Q: The target is a serine/threonine protein phosphatase from Actinomycetes, possibly one domain of it: MSIPSRADRPAPEDVFDHLRREDGEHVGYIEMTADGRFIPYDRLWVRRGGAMELDEAEAALDEVGLRFLAEDWLLQEADESAGEATWTRVRIREVHRDRVVVARAMEDLSANVAKAVDLVGGIELPLPTTRLRPAR

The starting nanobody, numbered sequentially along its chain, is: QLQLVESGGGLVQPGGSLRLSCEASGFTFSKLAMYWYRQAPGKQRELVAFISREDETNYADSVKGRFTISRDNAKNTVYLQMNSLRPEDTAIYYCVTLVKEYNTLPEYWGKGTPVTVSS

The two are predicted to dock like this:
């Protein structure tokens, strides 16, 4: 029983956290493959390379770091009709192992509804997700 | 206490053979994947051979066909049979394993056993 592969994560027993040596930050995950190589995934579970040596996988994740926290993202909003998807500018507020919380960036300046949404919090998405893409 | 102890290194002529052993103590050996690494003077360390818990193997291109990794779970020992040795195989050979601890995968290294291939 396999759900479509875009949402799949490696098996938990084959995955470990990578902490950046310089500051101890949890910058991603590394999968140990059956042939003794390693696949790097960032904190959003985006694969950051093919199977490689451990030092290479660690370096790849150290380079990516936590840049996604300082970047703008586009969130795919639900499509109520048969029309095209709406993409809304958001910032990432929280990253957890299995989910991410985002909040609208510029909609907060709308006087009426945006203020109420800001007080309630962000939008939670499971990880990995296809509903986020970089704004740039 | 968790230990990996290599043995079997030494001086050998080109074309010769050596068999390295690595005995693991303090581990549940049948659950370990095992690596052999080597480091020559002035060089970065490099992978030589890998054997999984299920006896799947992988080798560096430079040693394929000449080196064989094997394990004996009853003796908690991994072996590296090195045939057709060349001067460029001269290095300190290390036995290595990775053991998952919660969310991390700490490395355990032996002290190494030197191999010199020289006329």

A: All the structures and binding outcomes here are predicted, and none is measured.

Q: The first variant changes the nanobody's Asn58 to Trp and Asn103 to Leu. Asn58, in CDR2, hydrogen-bonds to the backbone of target Asp35, while Asn103, in CDR3, pairs backbone to backbone with target Asp17. What happens?

A: It is predicted to bind far more weakly, so the starting sequence remains the working design. No reliable complex emerges. Both substitutions put hydrophobic groups beside aspartates, which may be costly, but their effects can't be separated.

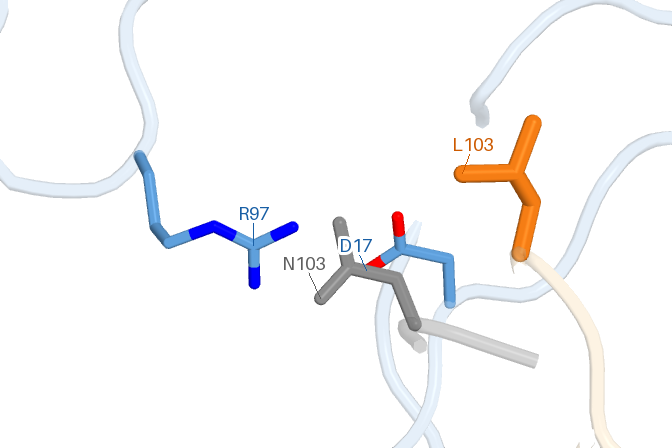
Asn103 to Leu overlaid on the earlier pose, with the old side chain gray, the new one orange and target Asp17 and Arg97 blue. The close-ups each come from a single predicted structure, whose polar contacts are dashed; a bond that most other predictions lack is treated as absent in the text.

Q: What about Leu98 to Gly with Lys100 to Arg, both in CDR3? Leu98 rests against target Phe38, and Lys100 hydrogen-bonds to the target backbone at Pro12 and Val15.

A: The modelled interaction gets much weaker, and the nanobody's placement is uncertain. Glycine has no side chain to cover Phe38, a plausible cause, though it isn't tested alone.

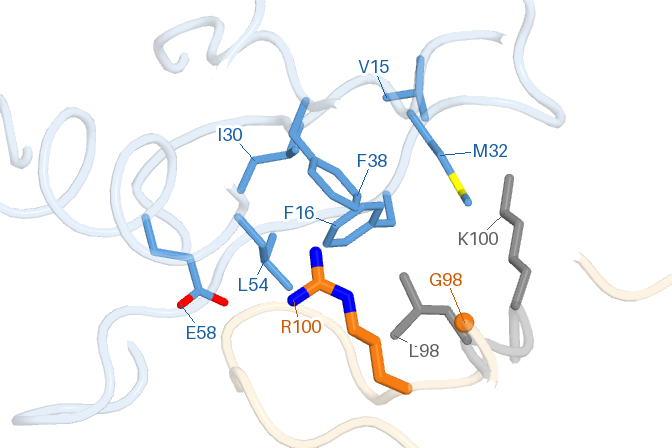
Leu98 to Gly and Lys100 to Arg overlaid on the earlier pose, near target Val15 and Phe38.

Q: And Leu98 to Tyr alone, at that same contact with target Phe38?

A: This variant is predicted to bind more tightly and becomes the working design. Tyr98 reaches target Met32 and Leu54 as well as Phe38, so its ring probably covers more of this hydrophobic patch.

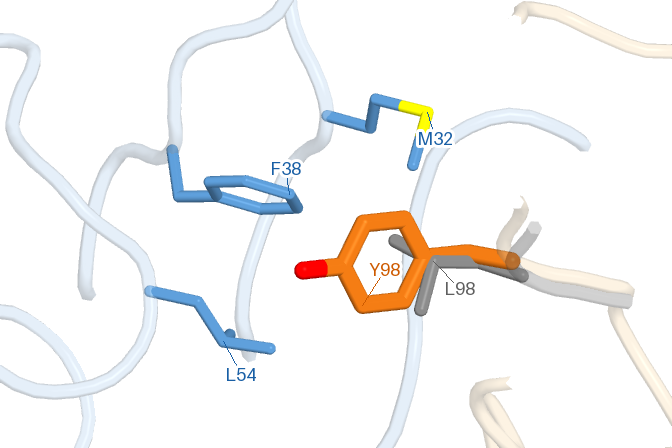
Leu98 to Tyr among target Met32, Phe38 and Leu54.

Q: Next come Lys100 to Arg and Leu105 to Met. Lys100 now bonds to the backbone of target Pro12, and Leu105, in CDR3, lies against target Phe16.

A: The pair is predicted to boost binding, and both are kept. Arg100 bonds to the target backbone at Glu13 and Val15, while Met105 stays on Phe16. Arginine's multiple donors may suit the backbone carbonyls, and flexible methionine may fit the ring better. Either could supply the gain.

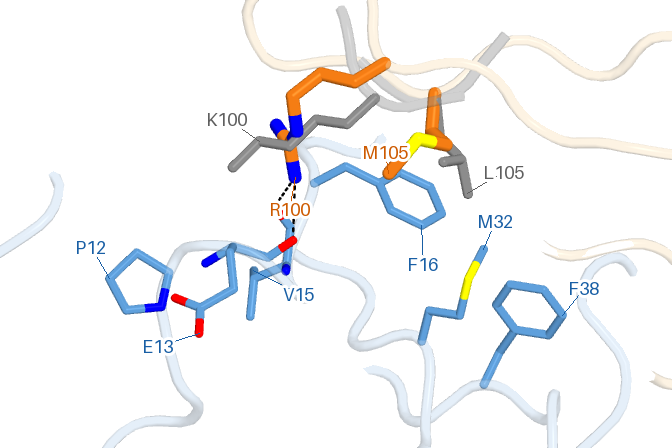
Lys100 to Arg and Leu105 to Met beside target Pro12, Glu13, Val15 and Phe16.

Q: Tyr98 covers target Met32, Phe38 and Leu54, and Met105 meets target Phe16. How do Tyr98 to Val and Met105 to Leu fare?

A: They are computed to be strongly unfavorable, leaving no dependable binding geometry. Leu105 is tolerated in earlier designs, so suspicion falls on valine, which may be too short to reach the patch.

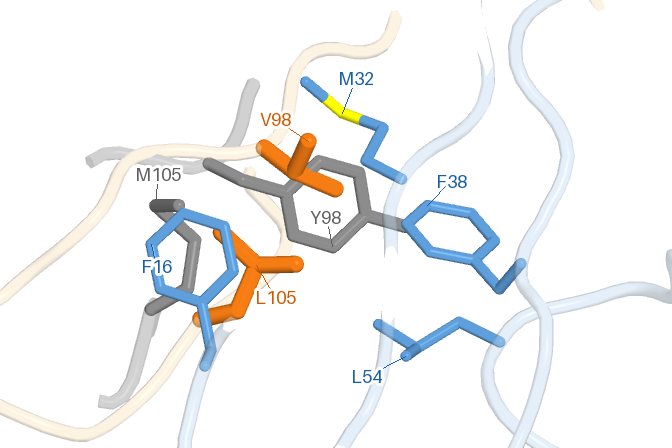
Tyr98 to Val and Met105 to Leu with target Phe16, Met32, Phe38 and Leu54.

Q: Consider Tyr35 to Arg, Tyr98 to His and Arg100 to Lys. Tyr35, in CDR1, sits against target Gly36 and bonds to its backbone. Tyr98 covers the hydrophobic patch, and Arg100 holds target Glu13 and Val15.

A: This combination is predicted to bind worse. Arg35 keeps the backbone bond and meets target Phe38, Lys100 bonds to target Pro12 and Val15, and the nanobody's Glu107 gains contact with target Leu54. His98, however, only grazes the patch, and that lost packing may contribute.

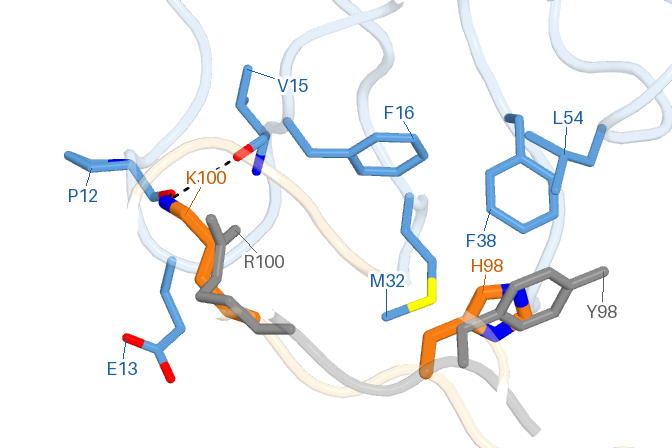
Tyr98 to His and Arg100 to Lys near target Pro12, Val15, Met32 and Phe38.

Q: What of Tyr35 to Trp with Thr104 to Tyr? Tyr35 holds target Gly36, while Thr104, in CDR3, just brushes target Phe16, Asp17 and Leu19.

A: The modelled interaction gets weaker. Trp35 keeps the Gly36 contacts and adds target Met32, and Tyr104 settles against Asp17 and Leu19. These contacts don't explain the loss.

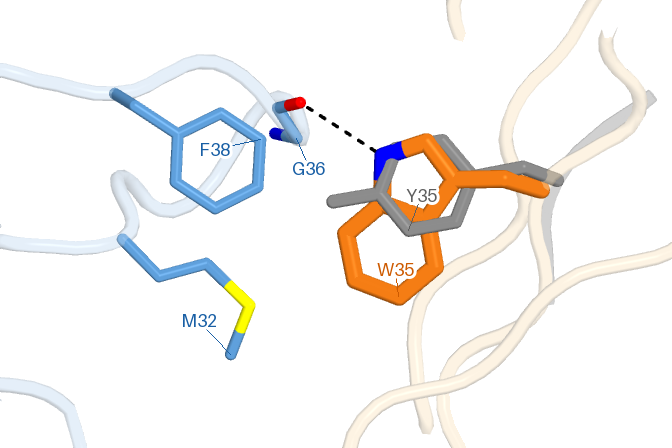
Tyr35 to Trp beside target Met32, Gly36 and Phe38.

Q: Suppose the substitutions are Tyr35 to His and Asn58 to Lys. The old residues touch target Gly36 and Asp35 respectively, each bonding to the backbone.

A: They are predicted to diminish binding sharply. His35 keeps its hydrogen bond but loses its packing, Lys58 does the reverse, and the nanobody's Tyr98 loses target Met32. Together, these changes probably loosen the grip on this target loop.

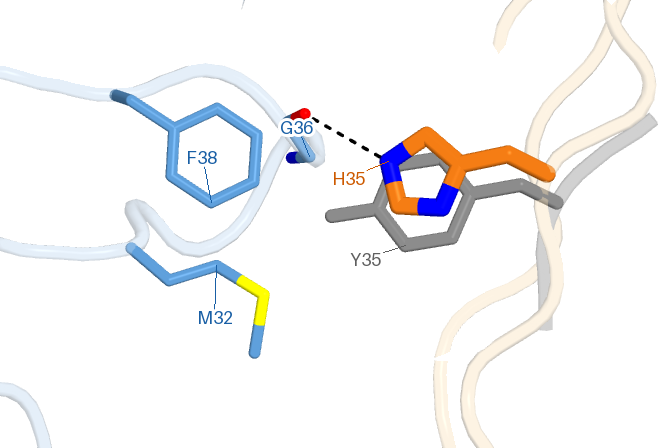
Tyr35 to His with target Met32, Gly36 and Phe38.

Q: How about Tyr98 to Phe, on the hydrophobic patch, with Asn103 to Gly, where asparagine leans on target Asp17 and pairs with its backbone?

A: The variant is predicted to bind far worse, with no trustworthy arrangement of the chains. Phenylalanine preserves the ring, so glycine is the likelier culprit, perhaps making CDR3 too flexible to hold the pairing.

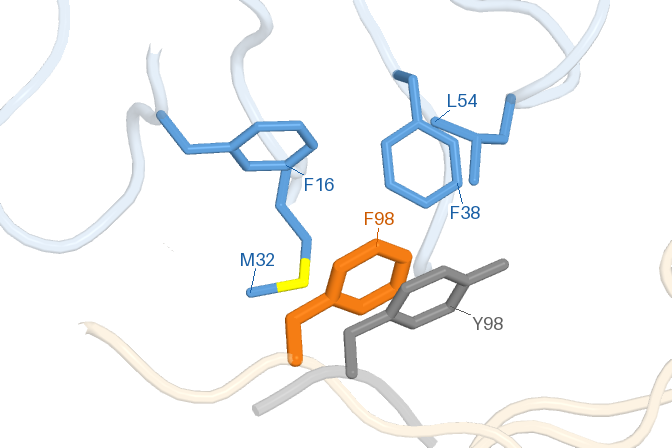
Tyr98 to Phe among target Phe16, Met32, Phe38 and Leu54.

Q: Another variant combines Glu56 to Ile, Tyr98 to Leu and Thr104 to Leu. Glu56, in CDR2, hardly reaches target Ala34, Tyr98 spans the patch, and Thr104 skims target Phe16, Asp17 and Leu19.

A: The modelled interaction gets stronger, and all three enter the working design. Ile56 still only grazes Ala34, Leu98 contacts target Phe16 and Phe38, and Leu104 lies against Asp17 and Leu19. The nanobody's Glu107 meets target Leu54 but comes near the similarly charged target Asp55. Fuller packing at 104 may help, although tyrosine reaches the same residues in an unfavorable variant, so the credit stays uncertain.

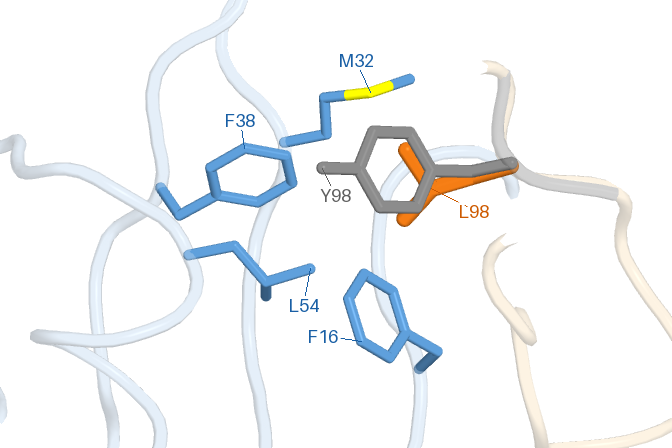
Tyr98 to Leu among target Phe16, Met32, Phe38 and Leu54.

Q: In CDR2, Phe50 rests on target Asp35 and Gly36, and Asn58 bonds to that aspartate's backbone. What do Phe50 to Tyr and Asn58 to Arg do?

A: Predicted binding is about unchanged, so neither is kept. Tyr50 adds contact with target Met32 and a bond to the backbone of target Ala34. Arg58 bonds to the Asp35 and Gly36 backbone and forms a salt bridge with target Glu53. However, it also sits near positive target Arg37, and the nanobody's Arg100 loses a bond to target Pro12, which may offset the gains.

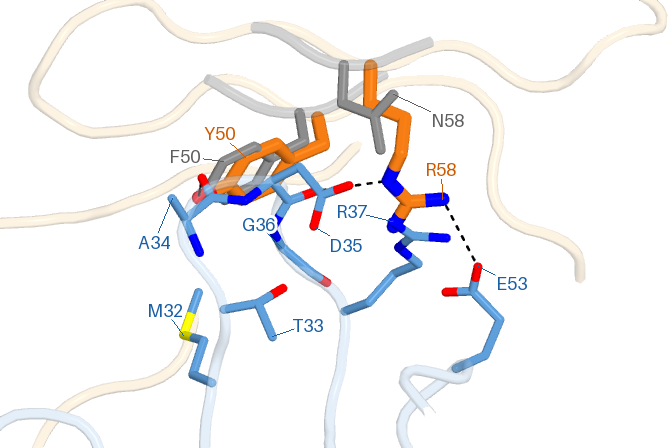
Phe50 to Tyr and Asn58 to Arg near target Ala34, Asp35, Arg37 and Glu53.

Q: And Tyr35 to Phe with Met105 to Val? Tyr35 now touches target Phe38 as well as bonding to target Gly36, and Met105 lies on target Phe16.

A: This pair is computed to be highly unfavorable, and no convincing complex forms. Phenylalanine lacks the hydrogen-bonding hydroxyl, and valine has less reach than methionine. Either loss could matter.

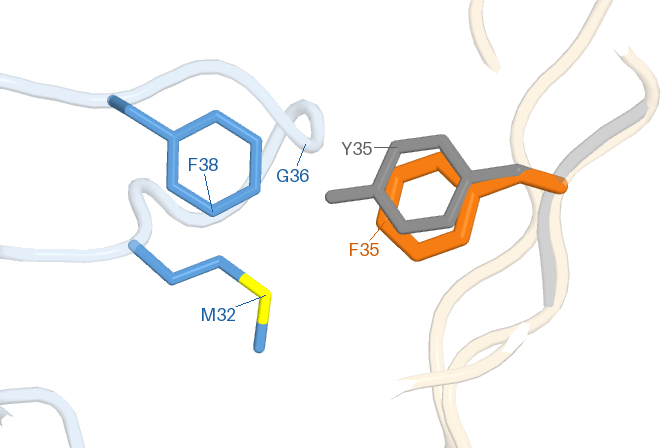
Tyr35 to Phe overlaid on the earlier pose, beside target Met32, Gly36 and Phe38.

Q: What follows from Asn103 to Gly and Met105 to Ile, at the contacts with target Asp17 and Phe16?

A: A large drop in predicted binding follows, with the docking unresolved. Glycine again may loosen the loop, while isoleucine, branched near the backbone, may fit poorly against Phe16.

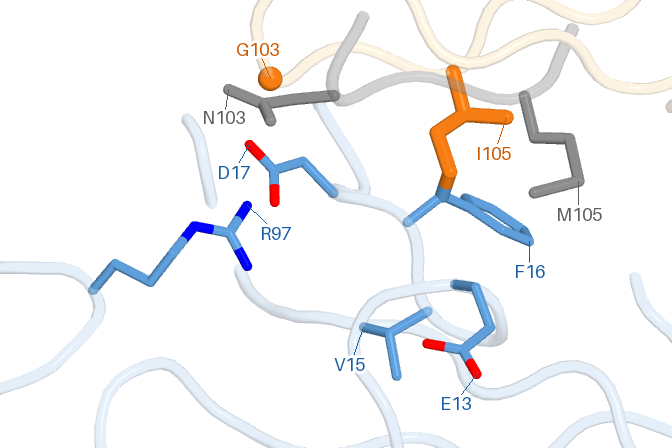
Asn103 to Gly and Met105 to Ile near target Phe16 and Asp17.

Q: Arg53, in CDR2, makes only glancing contact with target Asp14, while Leu98 meets target Phe16 and Phe38. What about Arg53 to Tyr with Leu98 to Thr?

A: The variant is predicted to bind much more weakly and can't be placed reliably. Tyr53 may contribute, but threonine follows glycine and valine in suggesting that 98 needs a larger hydrophobic side chain.

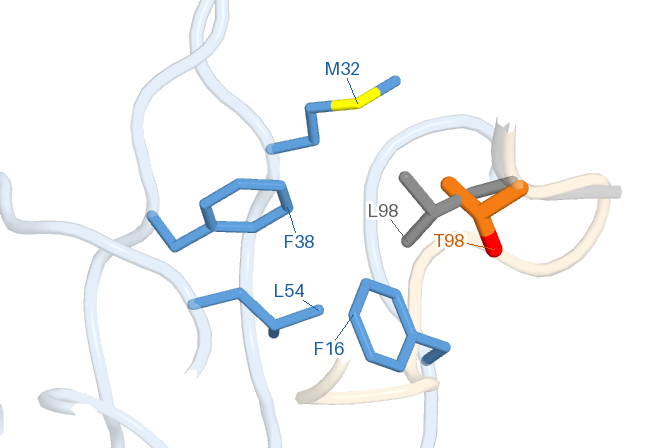
Leu98 to Thr overlaid on the earlier pose, near target Phe16 and Phe38.

Q: Take Phe50 to Trp and Asn103 to Leu. Phe50 covers target Asp35 and Gly36, and Asn103 pairs with target Asp17.

A: These are predicted to diminish binding greatly, leaving no clear interface to inspect. Tryptophan may crowd the target loop. Leu103 also appears in the first variant, which casts doubt on it without isolating its effect.

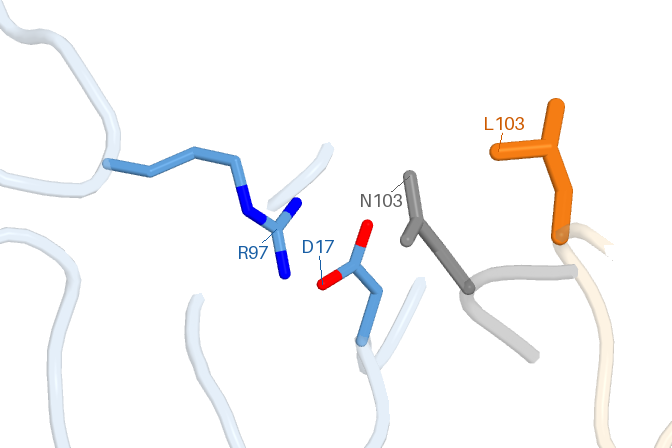
Asn103 to Leu overlaid on the earlier pose, beside target Asp17 and Arg97.

Q: What about Asn103 to Arg with Glu107 to Arg? Asn103 holds target Asp17, and Glu107, in CDR3, touches target Leu54 close to target Asp55 and Glu58.

A: This variant is predicted to bind better, and both substitutions are carried forward. Arg107 keeps the Leu54 contact and forms salt bridges with Asp55 and Glu58. Arg103 preserves the backbone pairing and lies against target Arg97. Turning repulsion into attraction at 107 is the likeliest explanation, though it isn't isolated. The gain comes despite like charges nearby, with target Arg21 close to 107 and target Arg97 close to 103.

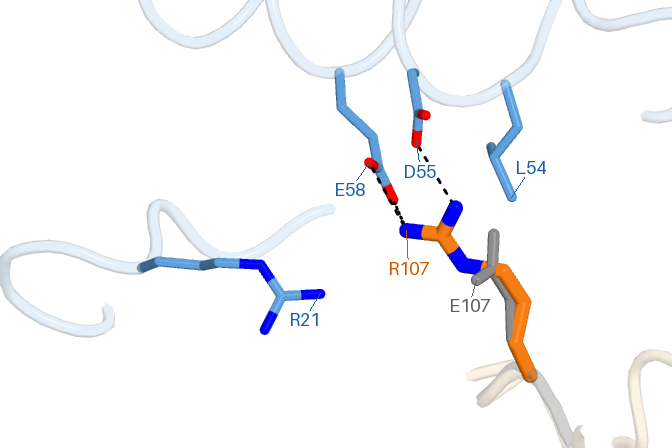
Glu107 to Arg with target Arg21, Leu54, Asp55 and Glu58.

Q: And Glu54 to Asp, Arg103 to Asn and Met105 to Pro? The nanobody's Glu54, in CDR2, has no steady partner, Arg103 meets target Asp17 and Arg97, and Met105 rests on target Phe16.

A: The modelled interaction gets far weaker, with no credible bound structure. Asn103 is tolerated earlier and position 54 lies off the interface, so proline is the main suspect, since it could distort CDR3 and give up the Phe16 contact.

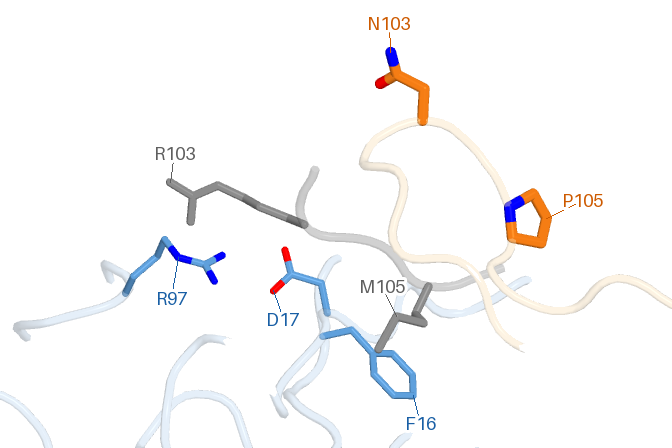
Arg103 to Asn and Met105 to Pro overlaid on the earlier pose, near target Phe16, Asp17 and Arg97.

Q: Which design comes out best overall?

A: It carries Glu56 to Ile, Lys100 to Arg, Asn103 to Arg, Thr104 to Leu, Leu105 to Met and Glu107 to Arg, and is predicted to bind far more tightly than the start, with a confidently modelled interface. Its sequence is: QLQLVESGGGLVQPGGSLRLSCEASGFTFSKLAMYWYRQAPGKQRELVAFISREDITNYADSVKGRFTISRDNAKNTVYLQMNSLRPEDTAIYYCVTLVREYRLMPRYWGKGTPVTVSS

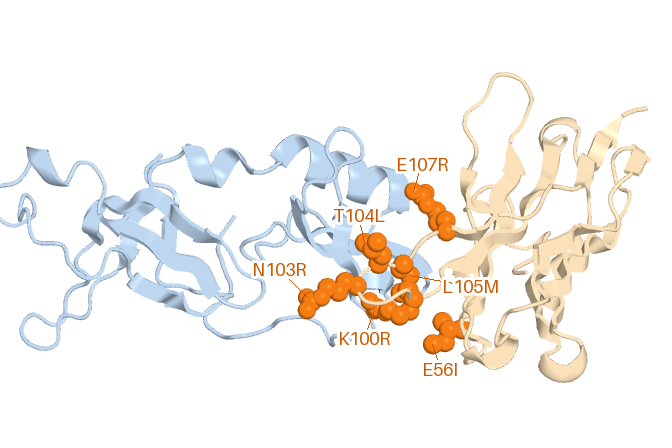
The whole final complex, with the target pale blue, the nanobody pale orange and side chains that differ from the start as orange spheres.

Q: What does this target want from a binder?

A: The predictions favor hydrophobic packing combined with hydrogen bonds to the target's backbone. In CDR3, that means leucine or tyrosine at 98 against target Phe38, methionine or leucine at 105 against target Phe16, and leucine at 104 beside target Asp17 and Leu19. Arginine at 100 bonds to the target backbone at Pro12, Glu13 and Val15, while arginine or asparagine at 103 supports the pairing with target Asp17.

Around target Asp35 and Gly36, they favor keeping the nanobody's Tyr35, Phe50 and Asn58, although Tyr50 with Arg58 does about as well. Positive charge appears to suit target Asp55 and Glu58: the nanobody's Arg107 reaches both, and its framework Arg45 also pairs with Asp55.

The predictions disfavor variants with small or polar residues at 98, glycine or leucine at 103, valine, isoleucine or proline at 105, or any of the tested replacements for Tyr35. Those warnings all come from combined substitutions, so each remains an inference.